The target is a DUF4224 domain-containing protein from Alteromonadaceae, possibly a single domain of it: MFISRDELQELTGYKKKSLQVQQLQDFGIPFEVNRLGAPIVLRSSVEDALSISKSPKRRTHSINLKSLHEAKAR

The starting antibody Fv, numbered sequentially along each chain: VH: EVQLVQSGAEVKKPGESLKISCKGSGYTSTIPYIGWVRQMPGKGLEWMGMILMLFLSTYYSEKFKVQVTISADKSISTAYLQWSSLKASDTAMYYCARYDTLGVPAFAYWGQGTLVTVSS VL: DIVMTQTPLSLSVTPGQPASISCRSSQSLVNSDGDNYLHWYLQKPGQSPQLLIYEASNRASGVPDRFSGSGSGTDFTLKISRVEAEDVGVYYCMQSLKNPLTFGQGTKVEIK

Folding the sequences together gives this model.
């Protein structure tokens, strides 16, 4: 099943499609883009990325990404 | 910033039910786990389980799986820990803590704790 | 379950002297991407735990640089280069590789 629009906004922190796509790329979460430019994401892909026992393999694997994410939260 | 505020101390009798809460606030990532950690008097820390707030998916330590229920209400950013029938051995401090896989992947933020005392 | 074993369980340190705490896991804490799922916490008297070190060697925000973590796989060390009075409390290691998440027994650090 694909995640909902609300879940995608929760996951990425953005409403704007282009920023959502960039954030999914930064998280290393696989997605497809529909003809309207909206990312389409499997729930299982998100569950794998958020698993405590797995760092997202498709992230940059850099401390900078983690620090940037924390700075946005402020 | 990020804060986790827990419900107040409880004094209960064996057999009673209880639901304690952990409310998150501050501008944070939207994809945390909220974990529950028990500390019995004079003892160390024990992880009980956690809930992924995005999907409300729950993960339990097998030791606690049938003894407690973990739940949440996303609309008020609140996680819950619940017993249907307390025992004297449930007397402990209970902490909630926030784990953000895509941020700092550890329990970086902790609630103040809820002391639960169960005695006849 | 992954068993986490801390040594020593108690440590009395003269102020300004170094301290070292060992944590050993019953199985490797390295995942497929090379990160160690080992974290260190301090619980000061009467307080909630606080994160010191995550993923074996990264200091959490606001943690003084006299704290350092090292190790990989099954053997991990927390070092305090110069113990100060505010460092008193119980130190715990924790693994987050596998369910259930497990803590070490704790190491009580006191000032002598």
């Amino acid at each position: 099943m694909f995640i909902s629009r609300d879940e995608l906004q929760e996951l990425t922190g953005y409403k704007k499609k282009s920023l959502q796509v960039q954030q999914l790329q930064d998280f290393g979460i696989p997605f497809e883009v529909n003809r309207l430019g909206a990312p389409i994401v499997l729930r299982s892909s998100v569950e794998d990325a958020l698993s405590i026992s797995k760092s997202p393999k498709r992230r940059t694997h850099s401390i900078n990404l983690k620090s940037l994410h924390e700075a946005k939260a402020r | 910033e990020v804060q986790l505020v827990q419900s107040g101390a409880e004094v209960k009798k064996p057999g009673e039910s209880l639901k304690i809460s952990c409310k998150g606030s501050g501008y944070t990532s939207t994809i945390p786990y909220i974990g529950w950690v028990r500390q019995m008097p004079g003892k160390g820390l024990e992880w009980m389980g956690m809930i992924l707030m995005l999907f409300l998916s729950t993960y339990y330590s097998e030791k606690f799986k049938v003894q407690v229920t973990i739940s949440a209400d996303k609309s008020i950013s609140t996680a819950y820990l619940q017993w249907s029938s307390l025992k004297a051995s449930d007397t402990a401090m209970y902490y909630c803590a926030r784990y953000d896989t895509l941020g700092v992947p550890a329990f970086a933020y902790w609630g103040q704790g809820t002391l639960v005392t169960v005695s006849s | 379950d992954i068993v986490m074993t801390q040594t020593p369980l108690s440590l009395s340190v003269t102020p300004g002297q170094p301290a070292s705490i060992s944590c050993r896991s019953s199985q490797s804490l390295v995942n497929s991407d090379g990160d160690n799922y080992l974290h260190w916490y301090l619980q000061k008297p009467g307080q909630s735990p606080q994160l010191l070190i995550y993923e074996a060697s990264n200091r959490a925000s606001g943690v003084p640089d006299r704290f350092s973590g090292s190790g990989s796989g099954t053997d991990f060390t927390l070092k305090i280069s110069r113990v100060e009075a505010e460092d008193v409390g119980v130190y715990y290691c924790m693994q987050s590789l596998k369910n259930p998440l497990t803590f070490g027994q704790g190491t009580k650090v006191e000032i002598k």

All structures and outcomes come from computer predictions of the interface, with nothing measured in the lab.

## Trial 1

Heavy-chain Y33T + L102I is combined with light-chain S96F + L97F. Tyr33 hydrogen-bonds to the backbone of target Leu50 and packs against Leu50 and Ile52, while Leu102 contacts target Phe27, Leu50 and Pro56. Both light-chain residues graze target Ser53.

The combination is predicted to weaken binding sharply relative to the start. No reliable pose emerges, so the loss cannot be traced to one substitution.

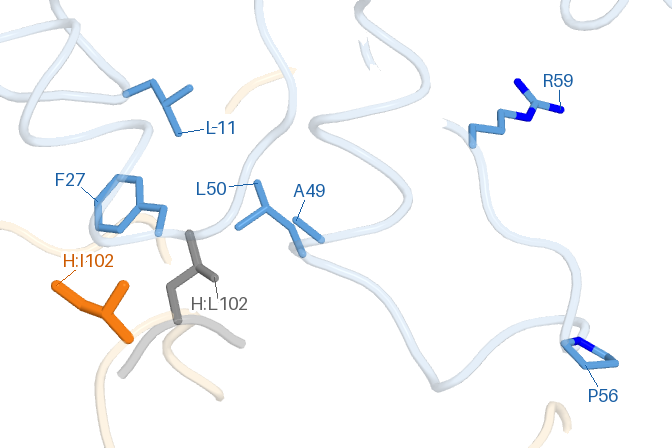
Heavy-chain L102I is shown near target Phe27, Leu50 and Pro56, with the old side chain gray, the new one orange and target residues blue. Here and below, any dashes link polar atoms that lie close in one sampled model; only those that persist from model to model count as bonds in the text.

## Trial 2

Heavy-chain L54N + G103N replaces a leucine lying against target Glu7 and Glu10 and a glycine that brushes target His69. Predicted binding is much weaker, and the pose is uncertain. Polar asparagine may be a poor cover for the nonpolar stems of those glutamates, although neither substitution is tested alone.

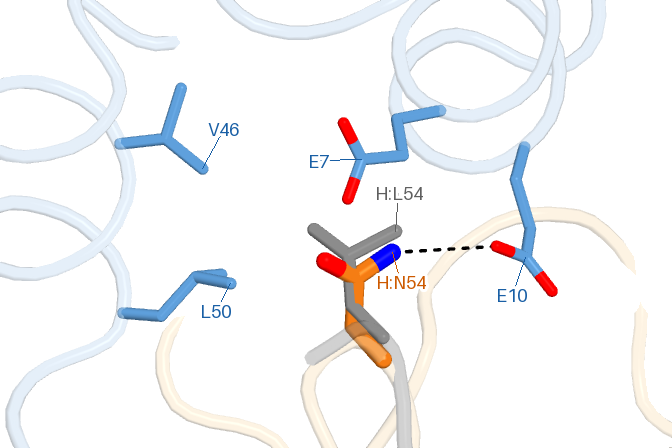
Heavy-chain L54N is shown with target Glu7, Glu10, Val46 and Leu50.

## Trial 3

Heavy-chain F55E changes a CDR-H2 ring that contacts target Ile3, Glu7, Arg43, Val46 and Glu47. This substitution alone is predicted to weaken binding greatly, leaving no dependable pose. Glutamate probably gives up hydrophobic packing while bringing negative charge close to two target glutamates.

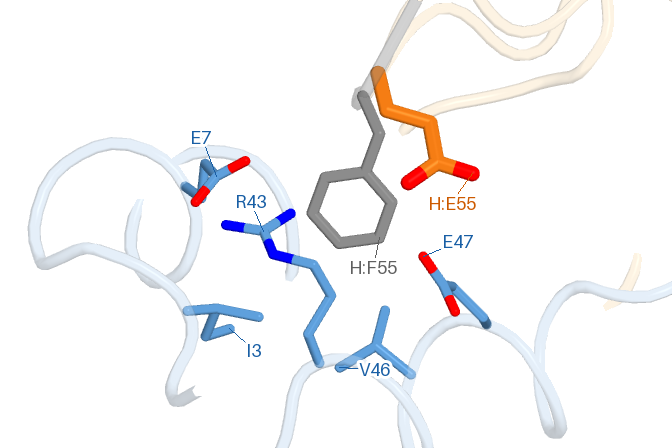
Heavy-chain F55E appears among target Ile3, Glu7, Arg43, Val46 and Glu47.

## Trial 4

Heavy-chain I31F + light-chain S96W introduces two aromatic residues. Ile31 rests on target Leu11, and Ser96 lightly touches target Ile52 and Ser53. The pair is predicted to weaken binding. The new contacts are unresolved, but either side chain could be too bulky for its site.

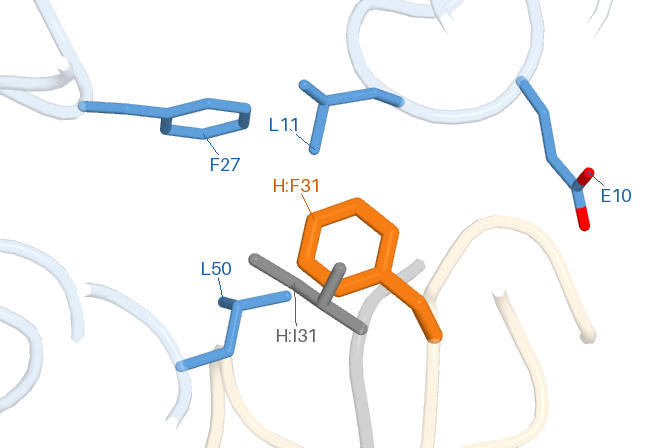
Heavy-chain I31F is shown beside target Glu10, Leu11, Phe27 and Leu50.

## Trial 5

Heavy-chain G103L adds a side chain to CDR-H3 where glycine only skims target His69. Predicted binding is essentially unchanged, and the start remains the best design so far. Leu103 finds no stable partner, which may explain the neutral result, although heavy-chain Lys74 gains packing against target Glu10.

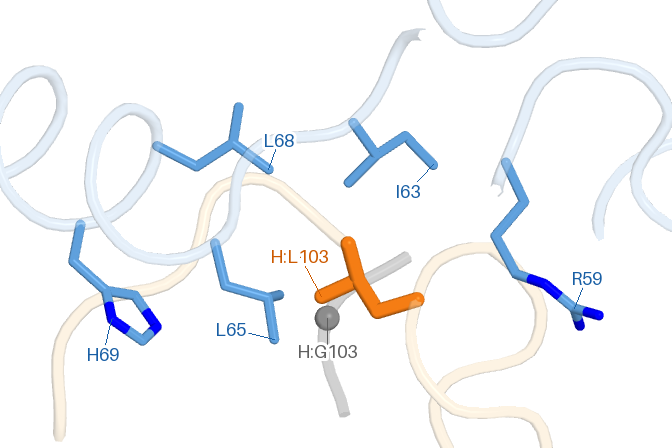
Heavy-chain G103L is shown with target Arg59, Ile63, Leu65, Leu68 and His69.

## Trial 6

Heavy-chain F55L + Y99V shrinks two aromatic residues. Phe55 lies against the target patch around Glu7, Arg43 and Val46, and Tyr99 against target Ile52. The pair is predicted to strengthen binding substantially and becomes the best design so far.

The pose shifts. Leu55 retains those three partners and hydrogen-bonds through its backbone to target Arg43, while Val99 still meets target Ile52. Heavy-chain Ser57 gains a bond to target Arg43, and heavy-chain Pro105 reaches target Pro56. Heavy-chain Thr101 trades its bond to target Leu50 for one to Arg59, and heavy-chain Leu102 leaves target Leu50. The smaller leucine may let CDR-H2 settle against the target helices, but its effect cannot be separated from that of Val99.

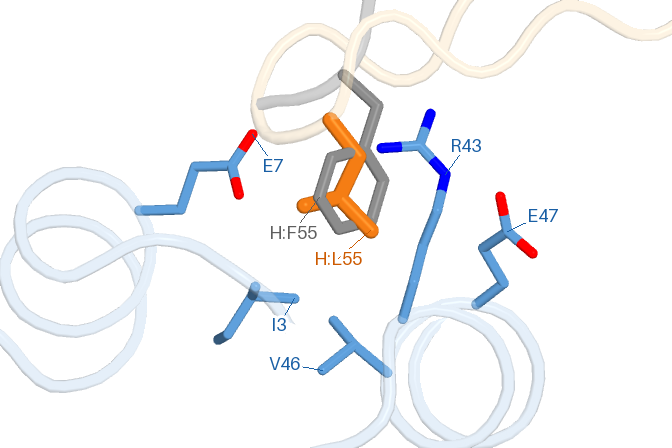
Heavy-chain F55L is shown with target Ile3, Glu7, Arg43, Val46 and Glu47.

## Trial 7

Heavy-chain Y33F + L54F + T101H accompanies light-chain Y37S. Tyr33 bonds to the target backbone at Leu50, and Tyr37 at Ser53 and Ser55. Leu54 covers target Glu7, Glu10 and Leu11, while Thr101 contacts target Leu50 and Arg59.

A large weakening of binding is predicted. Both phenylalanines pack against the target, but His101 and Ser37 hardly reach it, and the hydrogen bonds from positions 33, 101 and 37 disappear. Heavy-chain Ile31 and Leu102 also lose target Leu11 and Phe27, respectively. The added packing apparently cannot offset these losses.

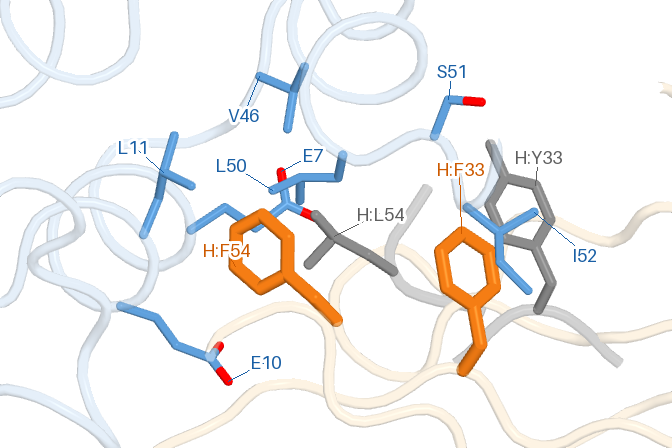
Heavy-chain L54F + Y33F is shown with target Glu7, Glu10, Leu11, Leu50 and Ile52.

## Trial 8

Heavy-chain L102D + P105F alters the CDR-H3 contacts with target Phe27 and Pro56, respectively. Binding is predicted to weaken severely, and the variant cannot be placed with confidence. A charge beside an aromatic ring, or a loop reshaped by losing proline, could be responsible.

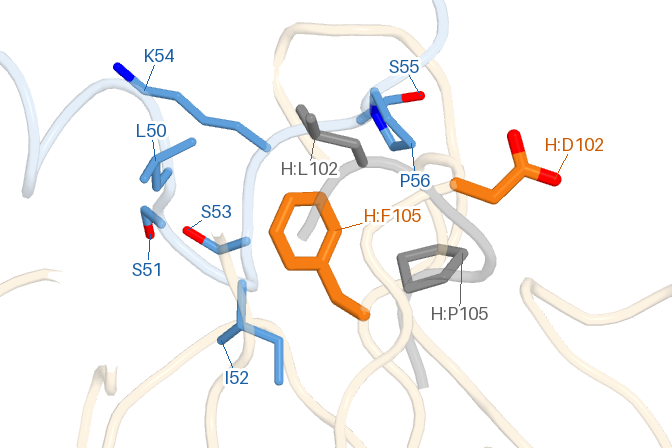
Heavy-chain L102D + P105F is overlaid on the earlier design's pose beside target Leu50 through Pro56.

## Trial 9

This trial joins heavy-chain L52R + Y59F with light-chain D35F + Y37F. Leu52 rests on target Leu50, and Tyr59 grazes target Glu47. Asp35 bonds to target Ser55 and forms a salt bridge with target Lys57, while Tyr37 bonds to the nearby target backbone.

The set is predicted to weaken binding greatly. No trustworthy pose results, but placing arginine against a leucine and removing a salt bridge are both plausible costs.

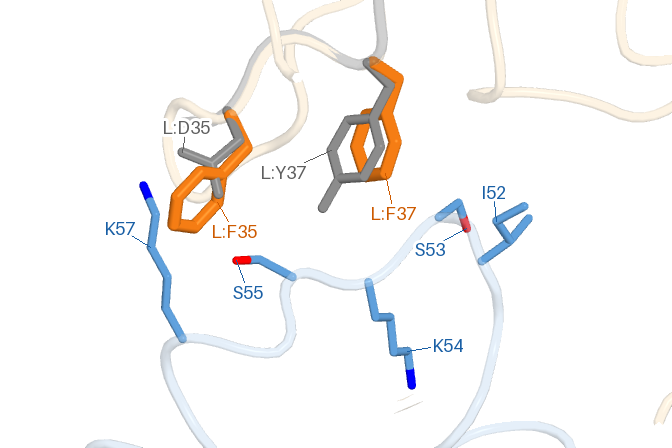
Light-chain Y37F + D35F is overlaid on the earlier design's pose near target Ser53, Lys54, Ser55 and Lys57.

## Trial 10

Heavy-chain Y33H + L102Q comes with light-chain Y37R + L97D. Tyr33 bonds to target Leu50 and Leu102 contacts target Phe27. Tyr37 bonds to target Ser53 and Ser55, and Leu97 brushes that same Ser53.

Predicted binding weakens. Arg37 keeps the bond to the target Ser53 backbone, but His33, Gln102 and Asp97 make only marginal contact. The loosened heavy-chain contacts are a likely cause.

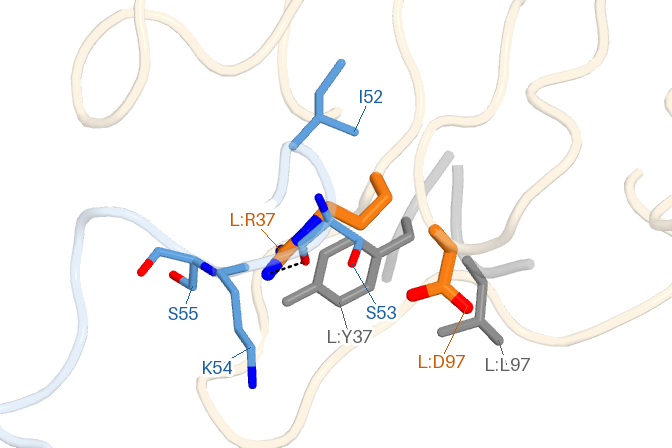
Light-chain Y37R + L97D is shown along target Ile52 through Ser55.

## Trial 11

Heavy-chain Y33L replaces only the tyrosine that bonds to the backbone of target Leu50. It is predicted to weaken binding sharply.

Leu33 packs against target Ser51 and Ile52, but the bond is gone and the pose shifts. Heavy-chain Leu102 regains target Leu50, while heavy-chain Thr101 and Pro105 and light-chain Asn31 lose contacts along the target loop. Tyrosine's reach and hydroxyl group probably help position the whole binder.

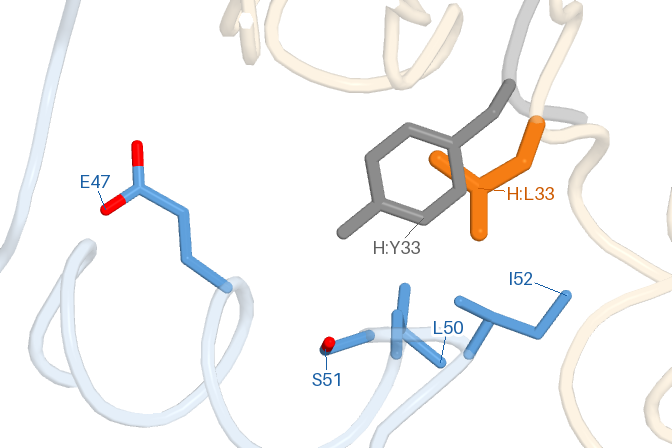
Heavy-chain Y33L is shown with target Glu47, Leu50, Ser51 and Ile52.

## Trial 12

Heavy-chain L52D + L55V + V99I is paired with light-chain E55R. Leu52 contacts target Leu50, Leu55 the patch around target Arg43, and Val99 target Ile52. Light-chain Glu55 skims target Ser55.

Much weaker binding is predicted, without a reliable pose. As in trial 9, a charge at heavy-chain position 52 may suit target Leu50 poorly, though the other substitutions could contribute.

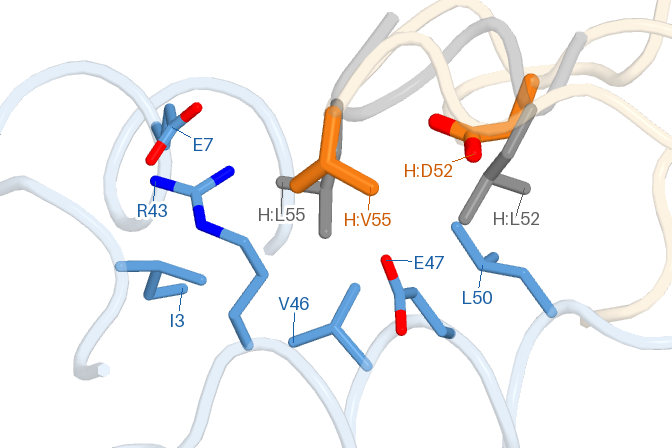
Heavy-chain L55V + L52D is shown with target Glu7, Arg43, Val46, Glu47 and Leu50.

## Trial 13

Heavy-chain L52I + light-chain Y37Q changes the leucine on target Leu50 and the tyrosine bonded to the backbone of target Ser53 and Ser55. Together they are predicted to weaken binding.

The isoleucine still contacts target Leu50, while Gln37 rests on target Ser53 without those bonds. Light-chain Asn31 and Asp33 gain contacts with target Ser55. These mixed changes do not clearly explain the result.

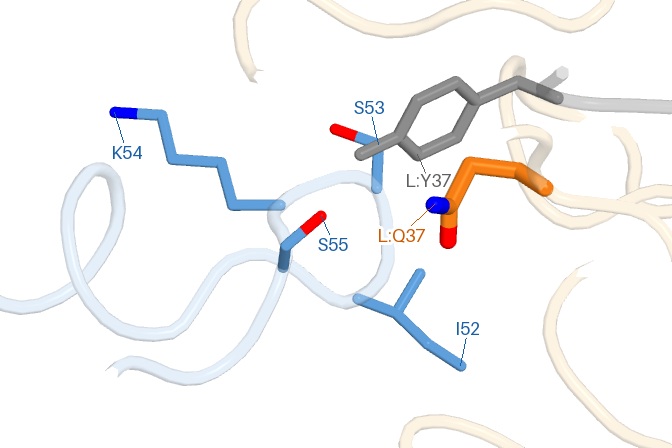
Light-chain Y37Q is shown beside target Ile52 through Ser55.

## Trial 14

Light-chain Y37L replaces the same tyrosine, which also packs against target Ser53 and Lys54. The substitution is predicted to strengthen binding and is carried forward.

Leu37 packs against target Ser53, while light-chain Asn31 bonds to target Ser55 and light-chain Asp33 rests against it. Tyrosine's hydrogen bonds thus appear dispensable here. Trial 13 shows the same rearrangement, so its different outcome may reflect glutamine's polarity or the accompanying heavy-chain L52I.

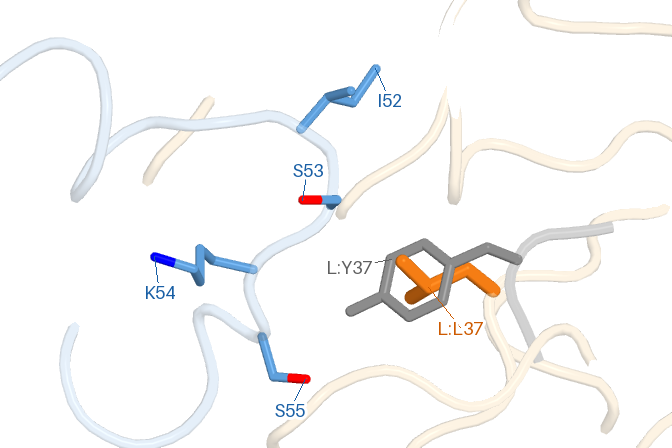
Light-chain Y37L is shown beside target Ile52 through Ser55.

## Trial 15

Heavy-chain I31L + P32Y + V99Y is combined with light-chain S96T. Ile31 contacts target Leu11 and Leu50, Pro32 has no stable partner, and Val99 and Ser96 both meet target Ile52. Stronger binding is predicted, making this the best design so far.

Leu31 keeps target Leu11 and the restored Tyr99 keeps target Ile52, which Thr96 only grazes. Tyr32 makes no lasting contact. Heavy-chain Thr30 gains a bond to target Glu10, and heavy-chain Tyr33 packs against target Ile52 again. CDR-H1 may sit more favorably, but no single substitution can be credited.

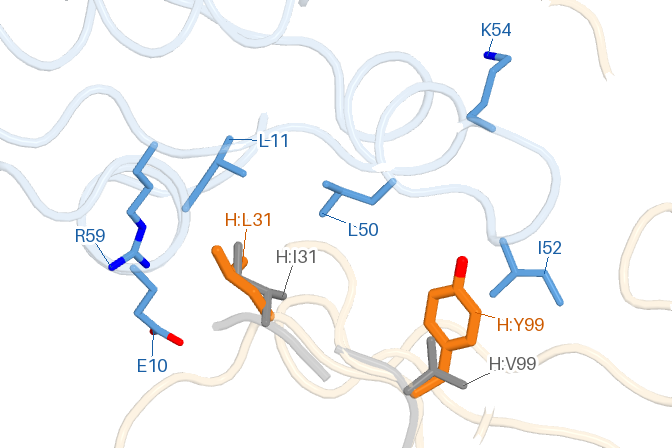
Heavy-chain I31L + V99Y is shown with target Glu10, Leu11, Leu50 and Ile52.

## Trial 16

Heavy-chain Y33V + light-chain N31D changes the tyrosine holding target Leu50 and Ile52 and an asparagine bonded to target Ser53 and Ser55. The pair is predicted to weaken binding greatly.

Val33 scarcely reaches target Leu50, and Asp31 exchanges the asparagine's bonds for a salt bridge with target Lys54. Other residues move onto target Ile52, but contacts with target Glu7, Ser55 and Pro56 are lost. Trial 11 suggests that removing Tyr33 could account for much of the effect.

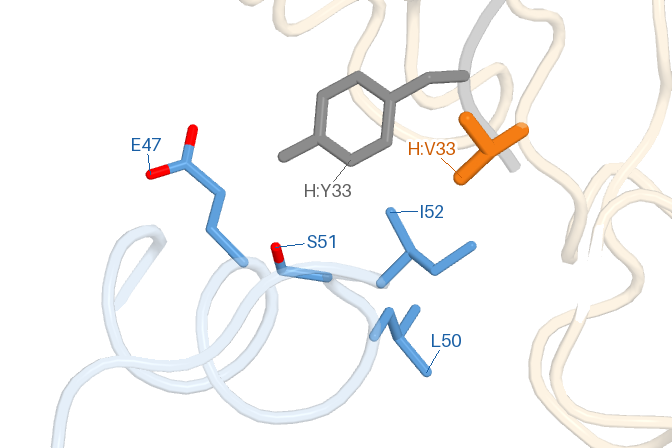
Heavy-chain Y33V is shown with target Glu47, Leu50, Ser51 and Ile52.

## Trial 17

Heavy-chain L31G + L55M + L102E accompanies light-chain L97D. Leu31 contacts target Leu11, Leu55 the patch around target Arg43, and Leu102 target Phe27 and Arg59. Leu97 brushes target Ser53.

Predicted binding weakens steeply. Met55 preserves the leucine's contacts and adds target Glu47, and Asp97 stays peripheral. Gly31 and Glu102 lose their former partners, so missing hydrophobic packing is the likelier cause.

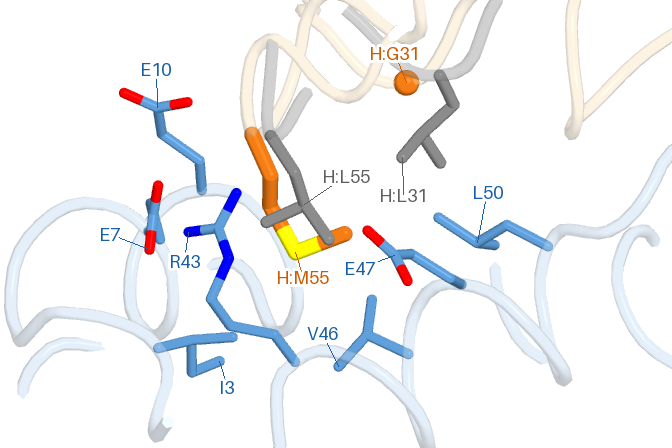
Heavy-chain L55M + L31G is shown with target Glu7, Glu10, Arg43, Val46 and Glu47.

## Trial 18

Heavy-chain L54G + Y99N replaces the leucine covering target Glu7, Glu10 and Leu11 and the tyrosine on target Ile52. Binding is predicted to weaken substantially.

Gly54 only skims target Glu10, and Asn99 has no stable contact. The pose shifts, and although heavy-chain Phe107 reaches target Ile52, heavy-chain Thr30 and Ser57 lose their bonds to target Glu10 and Arg43. The larger side chains probably support that surrounding network.

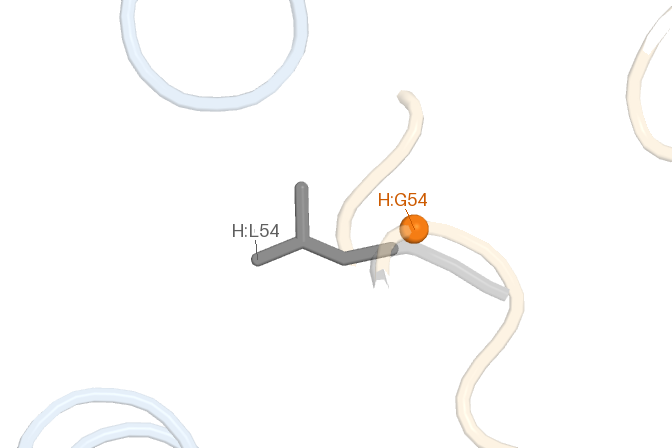
Heavy-chain L54G is shown with the old binder overlaid on the new pose and no target residue near enough to draw.

## What the target wants from a binder

The best design overall comes from trial 15 and is predicted to bind far more strongly than the start. It carries heavy-chain I31L + P32Y + F55L and light-chain Y37L + S96T.

Its sequence is: VH: EVQLVQSGAEVKKPGESLKISCKGSGYTSTLYYIGWVRQMPGKGLEWMGMILMLLLSTYYSEKFKVQVTISADKSISTAYLQWSSLKASDTAMYYCARYDTLGVPAFAYWGQGTLVTVSS VL: DIVMTQTPLSLSVTPGQPASISCRSSQSLVNSDGDNLLHWYLQKPGQSPQLLIYEASNRASGVPDRFSGSGSGTDFTLKISRVEAEDVGVYYCMQTLKNPLTFGQGTKVEIK

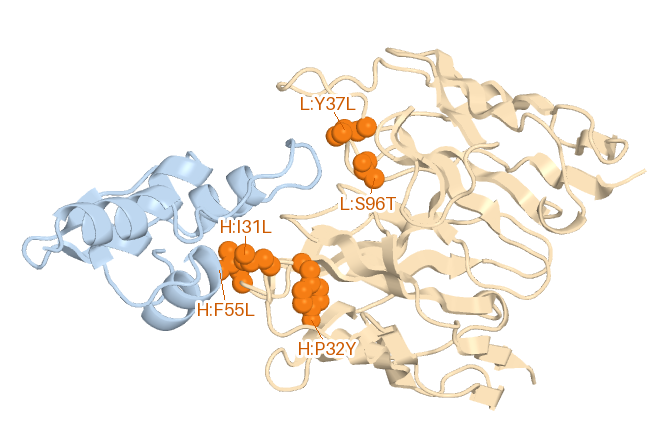
The final complex is shown with the target pale blue, the binder pale orange and side chains that differ from the start as orange spheres.

The predictions favor nonpolar side chains of moderate size against the target helices. Heavy-chain leucines 31, 52 and 102 meet target Leu11, Leu50 and Phe27, respectively, while leucines 54 and 55 cover the target surface around Glu7, Glu10, Arg43 and Val46. Tyrosine is favored at heavy-chain position 33, where it bonds to the target Leu50 backbone. It also surrounds target Ile52 together with heavy-chain Met50 and Tyr99 and light-chain Leu101, although valine also appears workable at heavy-chain position 99.

Polar contacts border this core. Heavy-chain Thr30 and Lys74 engage target Glu10, and heavy-chain Ser57 engages target Arg43 and Glu47. Light-chain Asn31, Asp33 and Asp35 hold the target loop around Ser53 and Ser55, where leucine is favored over tyrosine at light-chain position 37.

The clearest substitutions to avoid are heavy-chain Y33L and F55E, each tested alone. Combined substitutions also argue, less directly, against charges at heavy-chain positions 52 and 102, glycine at 31 and 54, and asparagine at 54 and 99.